Client: A helical glutamate, ringed by one loop of a nanobody, marks this site on an archaeal winged helix-turn-helix transcriptional regulator.

The target is: MSGKMLSGTLKELELIERHLMMLKAIKANQPVGIIRLSELTGIPQHKVRYSLRLLERDGLIMATQDGAKITDRYGDFTRELAESLDKAISVAEGIRDRASKE

The starting nanobody is: QVQLQESGGGLVQPGGSLRLSCAASGFTFSRNWMYWVRQAPEKGLEWVSTISLDGYLTYYKDSVKGRFTVSRDNAKNTLYLQMNSLKPEDAAQYYCATSEDGLPASLDYRGQGTQVTVSS

How do they meet?

Consultant: All structures and binding outcomes here are computed, not measured. Numbering runs sequentially along each chain, without an antibody scheme.

That glutamate, target Glu14, hydrogen-bonds with Ser52 and the backbones of Asp54 and Tyr56 in the binder's CDR2 loop. CDR1's Trp33 lies across target Glu17, Arg18 and Met21. Binder Trp47, Thr50 and Tyr59 meet the target loop from Gly42 to Pro44, while CDR3's Ala105 rests against target Leu40. Each mutant is built on, and compared with, the template, meaning the best design so far.

Client: How does Leu53Ala/Gly102Ile look for binding?

Consultant: Very poor; predicted binding deteriorates sharply. In the template, Leu53 only grazes target Glu14 and Glu17, and Gly102 has no consistent partner. The mutant cannot be placed reliably, and those sparse contacts don't explain why.

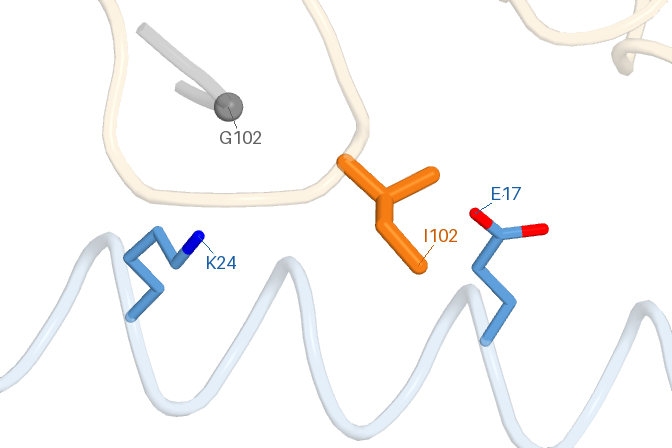
Gly102Ile overlaid on the template's pose near target Glu17 and Lys24, with the old residue gray, the new orange and the target's blue. Only one of the repeated predictions is pictured each time, with dashes for its possible hydrogen bonds; a bond that most other predictions lack is treated as absent in the text.

Client: If Gly102Leu went into the binder, would the complex be more or less stable?

Consultant: About equally stable, by prediction. Leucine reaches target Glu17 and Met21, where glycine has no lasting contact, but the added contact brings no evident benefit. The template stays.

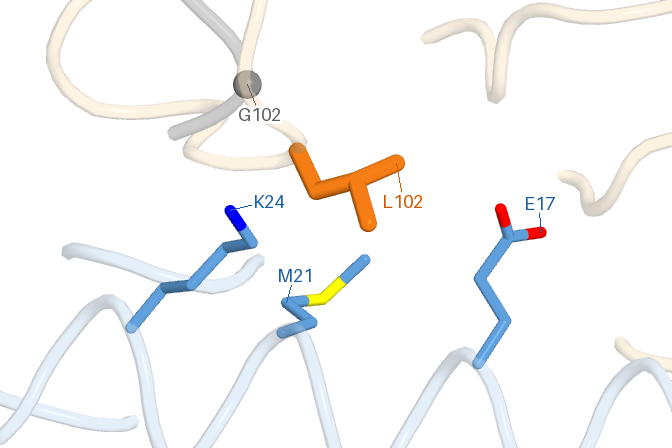
Gly102Leu beside target Glu17, Met21 and Lys24.

Client: Tell me if Gly55Ala/Leu57Asp compromises binding.

Consultant: Yes, predicted binding is severely compromised. Gly55 skims target Glu14, and Leu57 lies against Glu14 and Leu15; the mutant has no dependable placement. Aspartate plausibly trades hydrophobic contact for repulsion from Glu14, though the alanine may contribute.

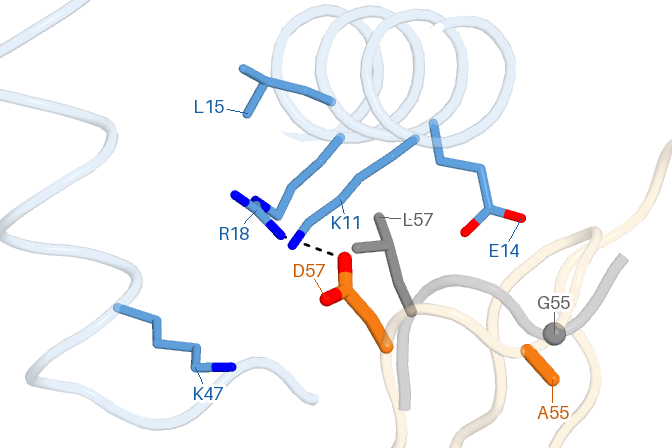
Gly55Ala/Leu57Asp with target Lys11, Glu14, Leu15 and Arg18.

Client: How does Tyr59Leu/Leu103Tyr look?

Consultant: Poor, with a large drop in computed binding. Tyr59 hydrogen-bonds to target Arg18 and nestles against Ile43, Pro44 and Lys47, while Leu103 just brushes target Ala25. No convincing complex emerges afterwards. Losing tyrosine's ring and hydroxyl at 59 is a likely cause, but neither substitution is isolated.

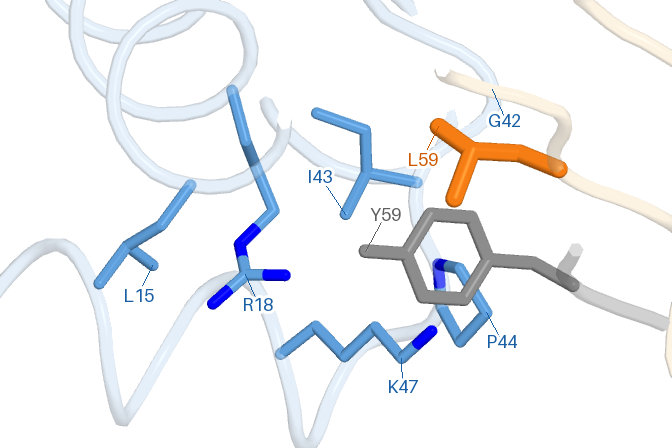
Tyr59Leu among target Arg18, Ile43, Pro44 and Lys47.

Client: Would Glu100Asp/Pro104Leu make the complex more or less stable?

Consultant: More stable, as modelled, and both substitutions enter the template. Pro104 only skirts target Leu40 and Thr41, whereas Leu104 forms a backbone-to-backbone hydrogen bond with Leu40 and fits against Thr41 and Gly42. Leucine has the amide hydrogen and backbone freedom that proline lacks, which may help. Neither acid at 100 holds a steady contact, though an indirect contribution remains possible.

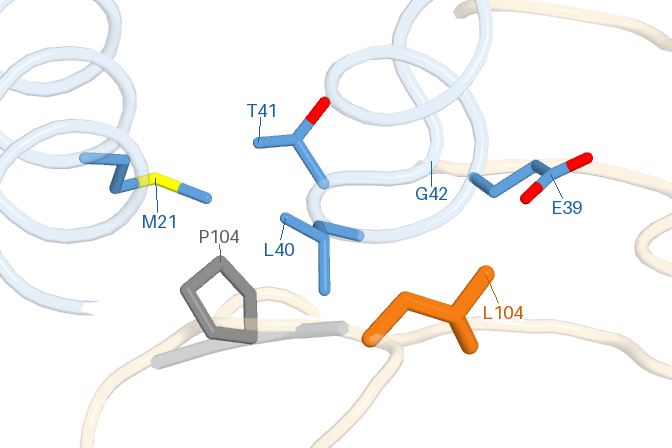
Pro104Leu beside target Leu40, Thr41 and Gly42.

Client: Does Thr50Val/Tyr59Leu compromise binding?

Consultant: Yes, binding is expected to suffer greatly. The hydroxyl-bearing Thr50 and Tyr59 hydrogen-bond to the target's Gly42 backbone and Arg18, respectively. Neither replacement side chain can hydrogen-bond, which could be why the mutant finds no clear position.

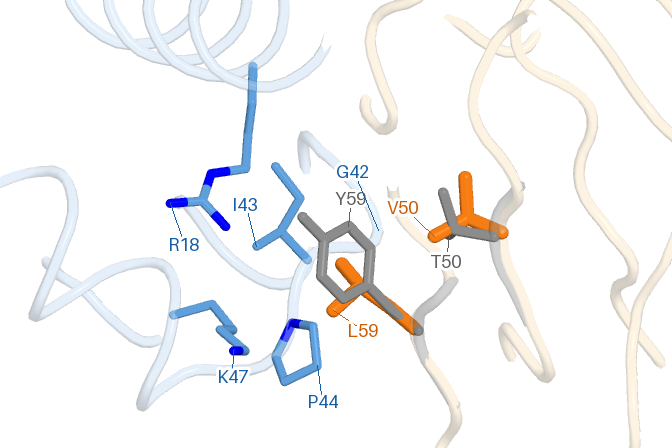
Thr50Val/Tyr59Leu overlaid on the template's pose near target Arg18, Gly42 and Pro44.

Client: What is the outlook for Asp54Glu/Gly102Ser?

Consultant: Promising: predicted binding improves, and this becomes the template. Glu54 keeps the backbone hydrogen bond to target Glu14, and its longer side chain seems to ease aspartate's close approach of like charges. Ser102 settles against target Met21, which glycine only grazes. Binder Leu53 gains contact with target Glu17, while Ser52 loses its packing against Glu14. This pair alone cannot show which substitution helps.

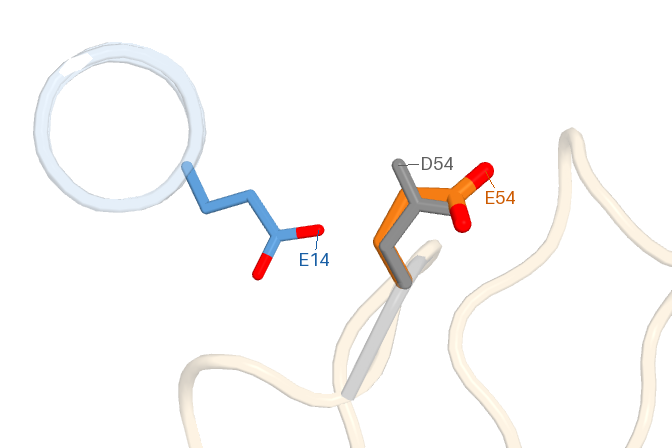
Asp54Glu next to target Glu14.

Client: With Leu57Lys/Leu103Asn, would the complex be more or less stable?

Consultant: Much less stable, by prediction. Leu57 sits against target Lys11, Glu14 and Leu15, and Leu103 against target Ala25. Their polar replacements leave the binder's placement uncertain, perhaps because one or both spots need a hydrophobic side chain.

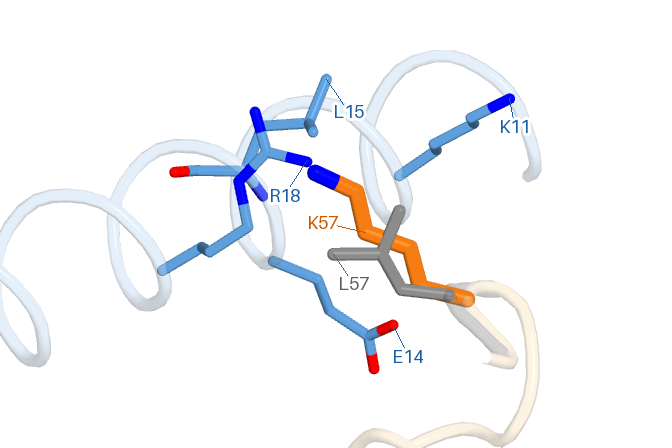
Leu57Lys overlaid on the template's pose near target Lys11, Glu14 and Leu15.

Client: Tell me if Thr50Ser/Tyr59Gln compromises binding.

Consultant: Yes, modelled binding falls steeply. Both replacements can hydrogen-bond, yet no trustworthy arrangement preserves the links to target Gly42 and Arg18. Polarity alone appears insufficient; tyrosine's ring, threonine's methyl group or both probably matter.

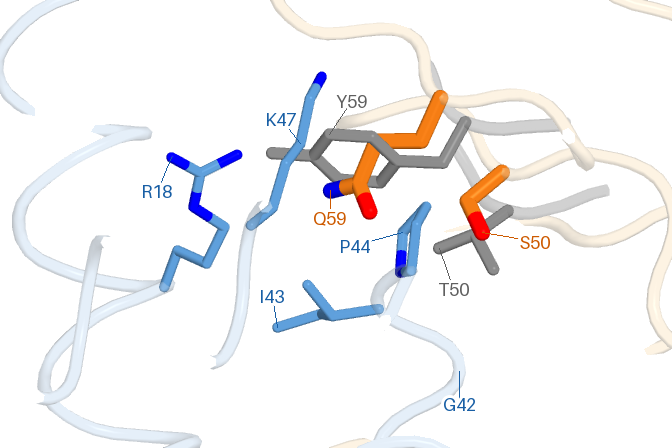
Thr50Ser/Tyr59Gln with target Arg18, Gly42, Ile43 and Pro44.

Client: How does Ser52Tyr look for binding?

Consultant: Very poor; computed binding is far weaker. Serine hydrogen-bonds to target Glu14, while the tyrosine mutant has no reliable fit. A large ring probably cannot be accommodated where CDR2 wraps that glutamate so closely.

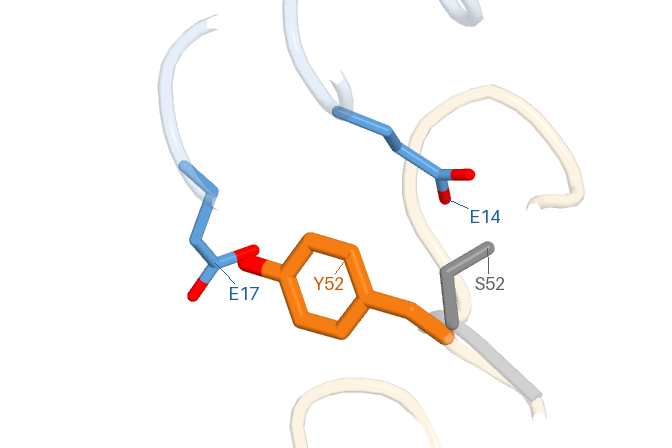
Ser52Tyr overlaid on the template's pose near target Glu14 and Glu17.

Client: If Ser52Thr/Tyr56Met went in, would stability rise or fall?

Consultant: It is predicted to fall a long way. Thr52 exchanges serine's hydrogen bond to target Glu14 for one to Glu17, and also touches Met21. Tyr56 spans target Ser7, Leu10, Lys11 and Glu14, but Met56 retains only Glu14, without the backbone hydrogen bond. Binder Leu57 gains packing against target Arg18 as Tyr59 loses it, and Trp47 and Leu103 slip off target Pro44 and Ala25. The whole binder seems to shift.

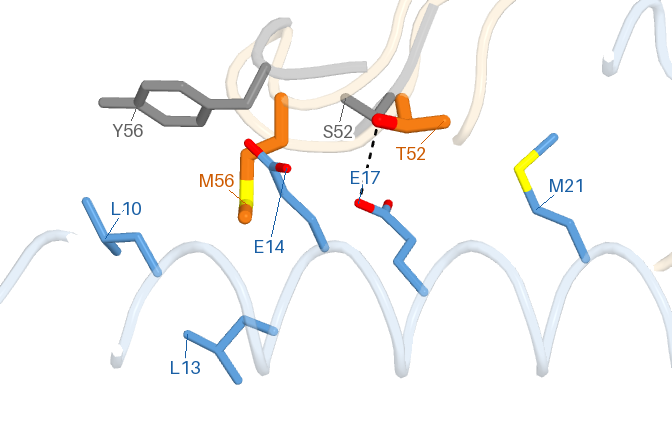
Ser52Thr/Tyr56Met near target Leu10, Glu14, Glu17 and Met21, with the template overlaid on the mutant's pose.

Client: Is binding compromised by Trp33Lys/Leu53Lys?

Consultant: Yes, heavily, in the prediction. Trp33 hydrogen-bonds to target Glu17 and covers Arg18 and Met21; binder Leu53 also leans on Glu17. Lysines might seem suited to that acid, but no credible complex results. They presumably cannot replace the broad nonpolar surface lost.

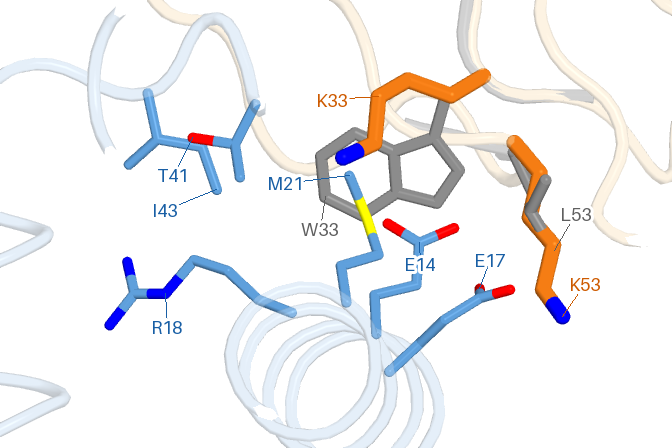
Trp33Lys/Leu53Lys overlaid on the template's pose near target Glu17, Arg18 and Met21.

Client: How does Leu57Tyr look?

Consultant: Poor; predicted binding deteriorates. Tyrosine keeps leucine's contacts with target Lys11, Glu14 and Leu15 and adds a hydrogen bond to the Lys11 backbone. The contacts don't explain the decline, but an extra hydrogen bond clearly guarantees nothing.

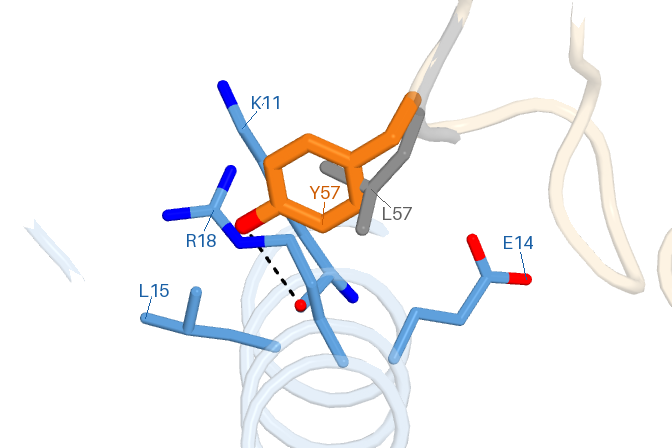
Leu57Tyr against target Lys11, Glu14 and Leu15.

Client: Would Tyr56Asp leave the complex more or less stable?

Consultant: Far less stable, as computed. Tyrosine lies along the target helix from Ser7 to Glu14, whereas the mutant has no well-defined position. Aspartate removes that aromatic cover and brings negative charge near Glu14, and either could be costly.

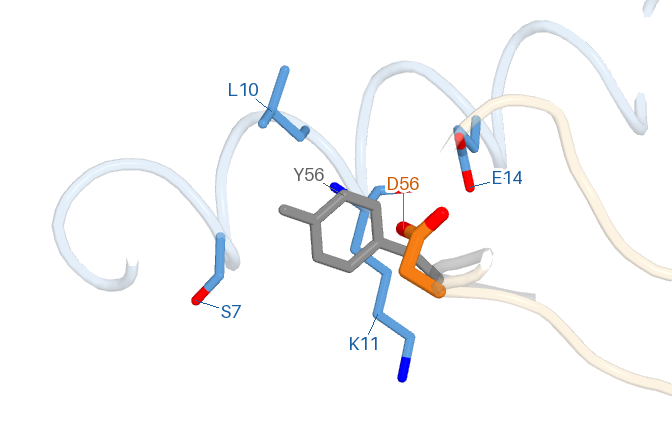
Tyr56Asp overlaid on the template's pose near target Ser7, Leu10, Lys11 and Glu14.

Client: Tell me if Ser102Gly compromises binding.

Consultant: It doesn't; it strengthens predicted binding, so glycine returns to the template. Serine rests on target Met21 and glycine hardly reaches it, so contacts don't account for the gain. Backbone flexibility might. The reversal also isolates Asp54Glu as the helpful half of the earlier pair.

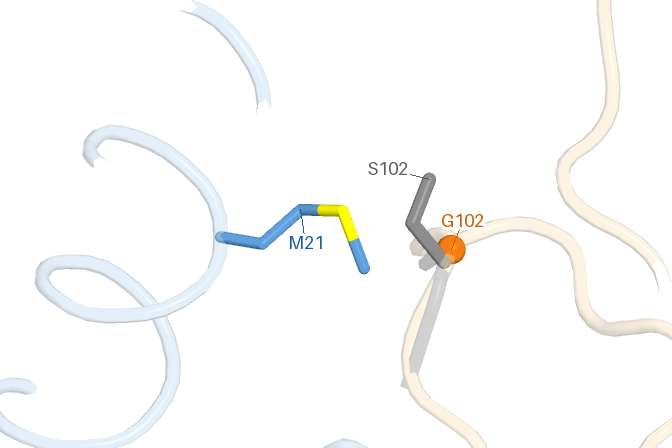
Ser102Gly beside target Met21.

Client: What are the prospects for Trp33Glu/Leu57Phe?

Consultant: Very poor; modelled binding weakens drastically. Trp33 covers target Glu17, Arg18 and Met21, and Leu57 meets target Lys11, Glu14 and Leu15, but the mutant's placement is unresolved. Glutamate may repel Glu17, and phenylalanine, like tyrosine, may suit 57 less well than leucine.

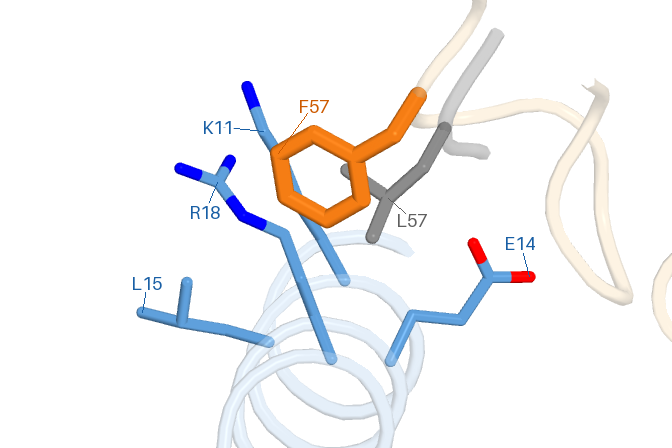
Leu57Phe with target Lys11, Glu14, Leu15 and Arg18.

Client: If Gly55Lys/Ala105Thr went into the binder, would the complex be more or less stable?

Consultant: Less stable, by prediction. Lys55 skims target Glu14 just as glycine does, and Thr105 keeps alanine's backbone hydrogen bond and packing with target Leu40. Binder Leu103 loses contact with target Lys24, hinting at a CDR3 adjustment that either substitution could cause.

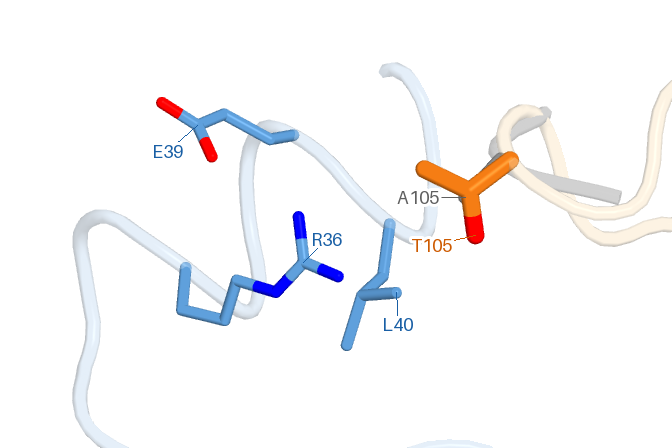
Ala105Thr near target Arg36, Glu39 and Leu40.

Client: Does Ser52Arg/Gly102Arg compromise binding?

Consultant: Yes, the expected loss is large. Ser52 hydrogen-bonds snugly with target Glu14, and Gly102 brushes target Met21; with the arginines, no persuasive fit appears. Crowding at 52, as suspected for tyrosine, may outweigh any charge attraction, although Arg102 could share responsibility.

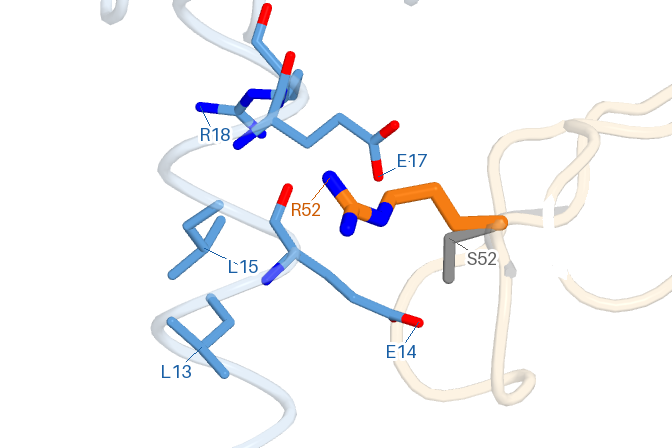
Ser52Arg overlaid on the template's pose near target Glu14, Glu17 and Arg18.

Client: How does Leu104Ile look for binding?

Consultant: Poor; computed binding declines. Isoleucine keeps the backbone hydrogen bond with target Leu40, but its packing moves from Thr41 and Gly42 to Leu40 and Thr41, while binder Leu103 picks up Thr41. Branching nearer the backbone may fit this spot less well, and leucine stays.

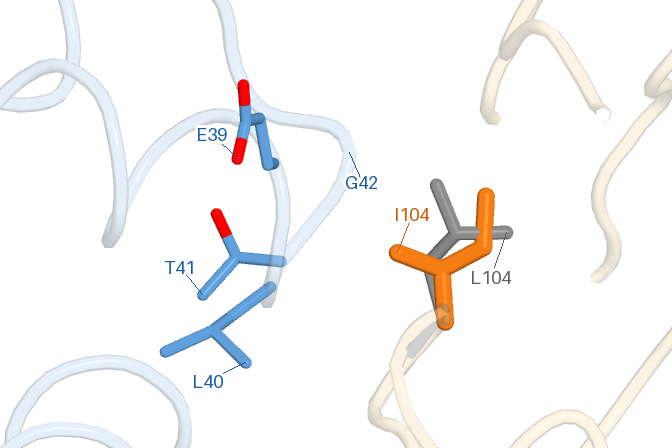
Leu104Ile beside target Leu40, Thr41 and Gly42.

Client: Which design comes out best overall?

Consultant: The one carrying Asp54Glu/Glu100Asp/Pro104Leu. It is predicted to bind far better than the starting nanobody, with a confidently modelled interface.

Its sequence is: QVQLQESGGGLVQPGGSLRLSCAASGFTFSRNWMYWVRQAPEKGLEWVSTISLEGYLTYYKDSVKGRFTVSRDNAKNTLYLQMNSLKPEDAAQYYCATSDDGLLASLDYRGQGTQVTVSS

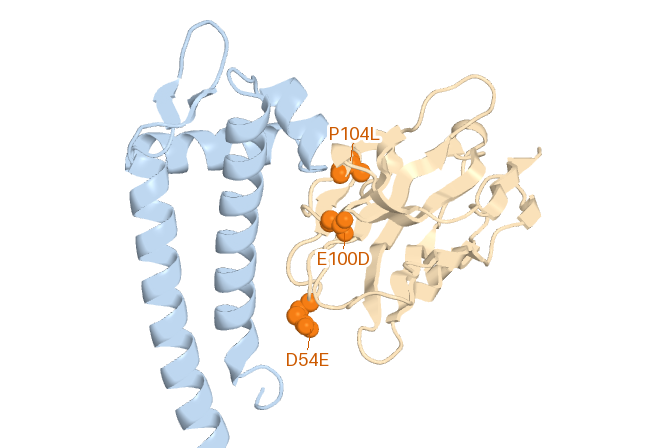
The whole final complex, with the target pale blue, the binder pale orange and the Asp54Glu/Glu100Asp/Pro104Leu side chains as orange spheres.

Client: What does this target want from a binder?

Consultant: The predictions favor a CDR2 fitted closely around target Glu14: a small hydrogen-bonding serine at 52, glutamate over aspartate at 54, an aromatic tyrosine at 56 and an aliphatic leucine at 57. They also favor keeping Trp33 across target Glu17, Arg18 and Met21, and Thr50 and Tyr59 hydrogen-bonded to target Gly42 and Arg18, though that evidence comes from paired substitutions.

In CDR3, they favor glycine over serine at 102 and leucine at 104, with the backbones of 104 and 105 bonded to target Leu40. They argue against bulk at 52, replacing the interface's aromatic or hydrophobic residues with charged ones, and adding contacts for their own sake.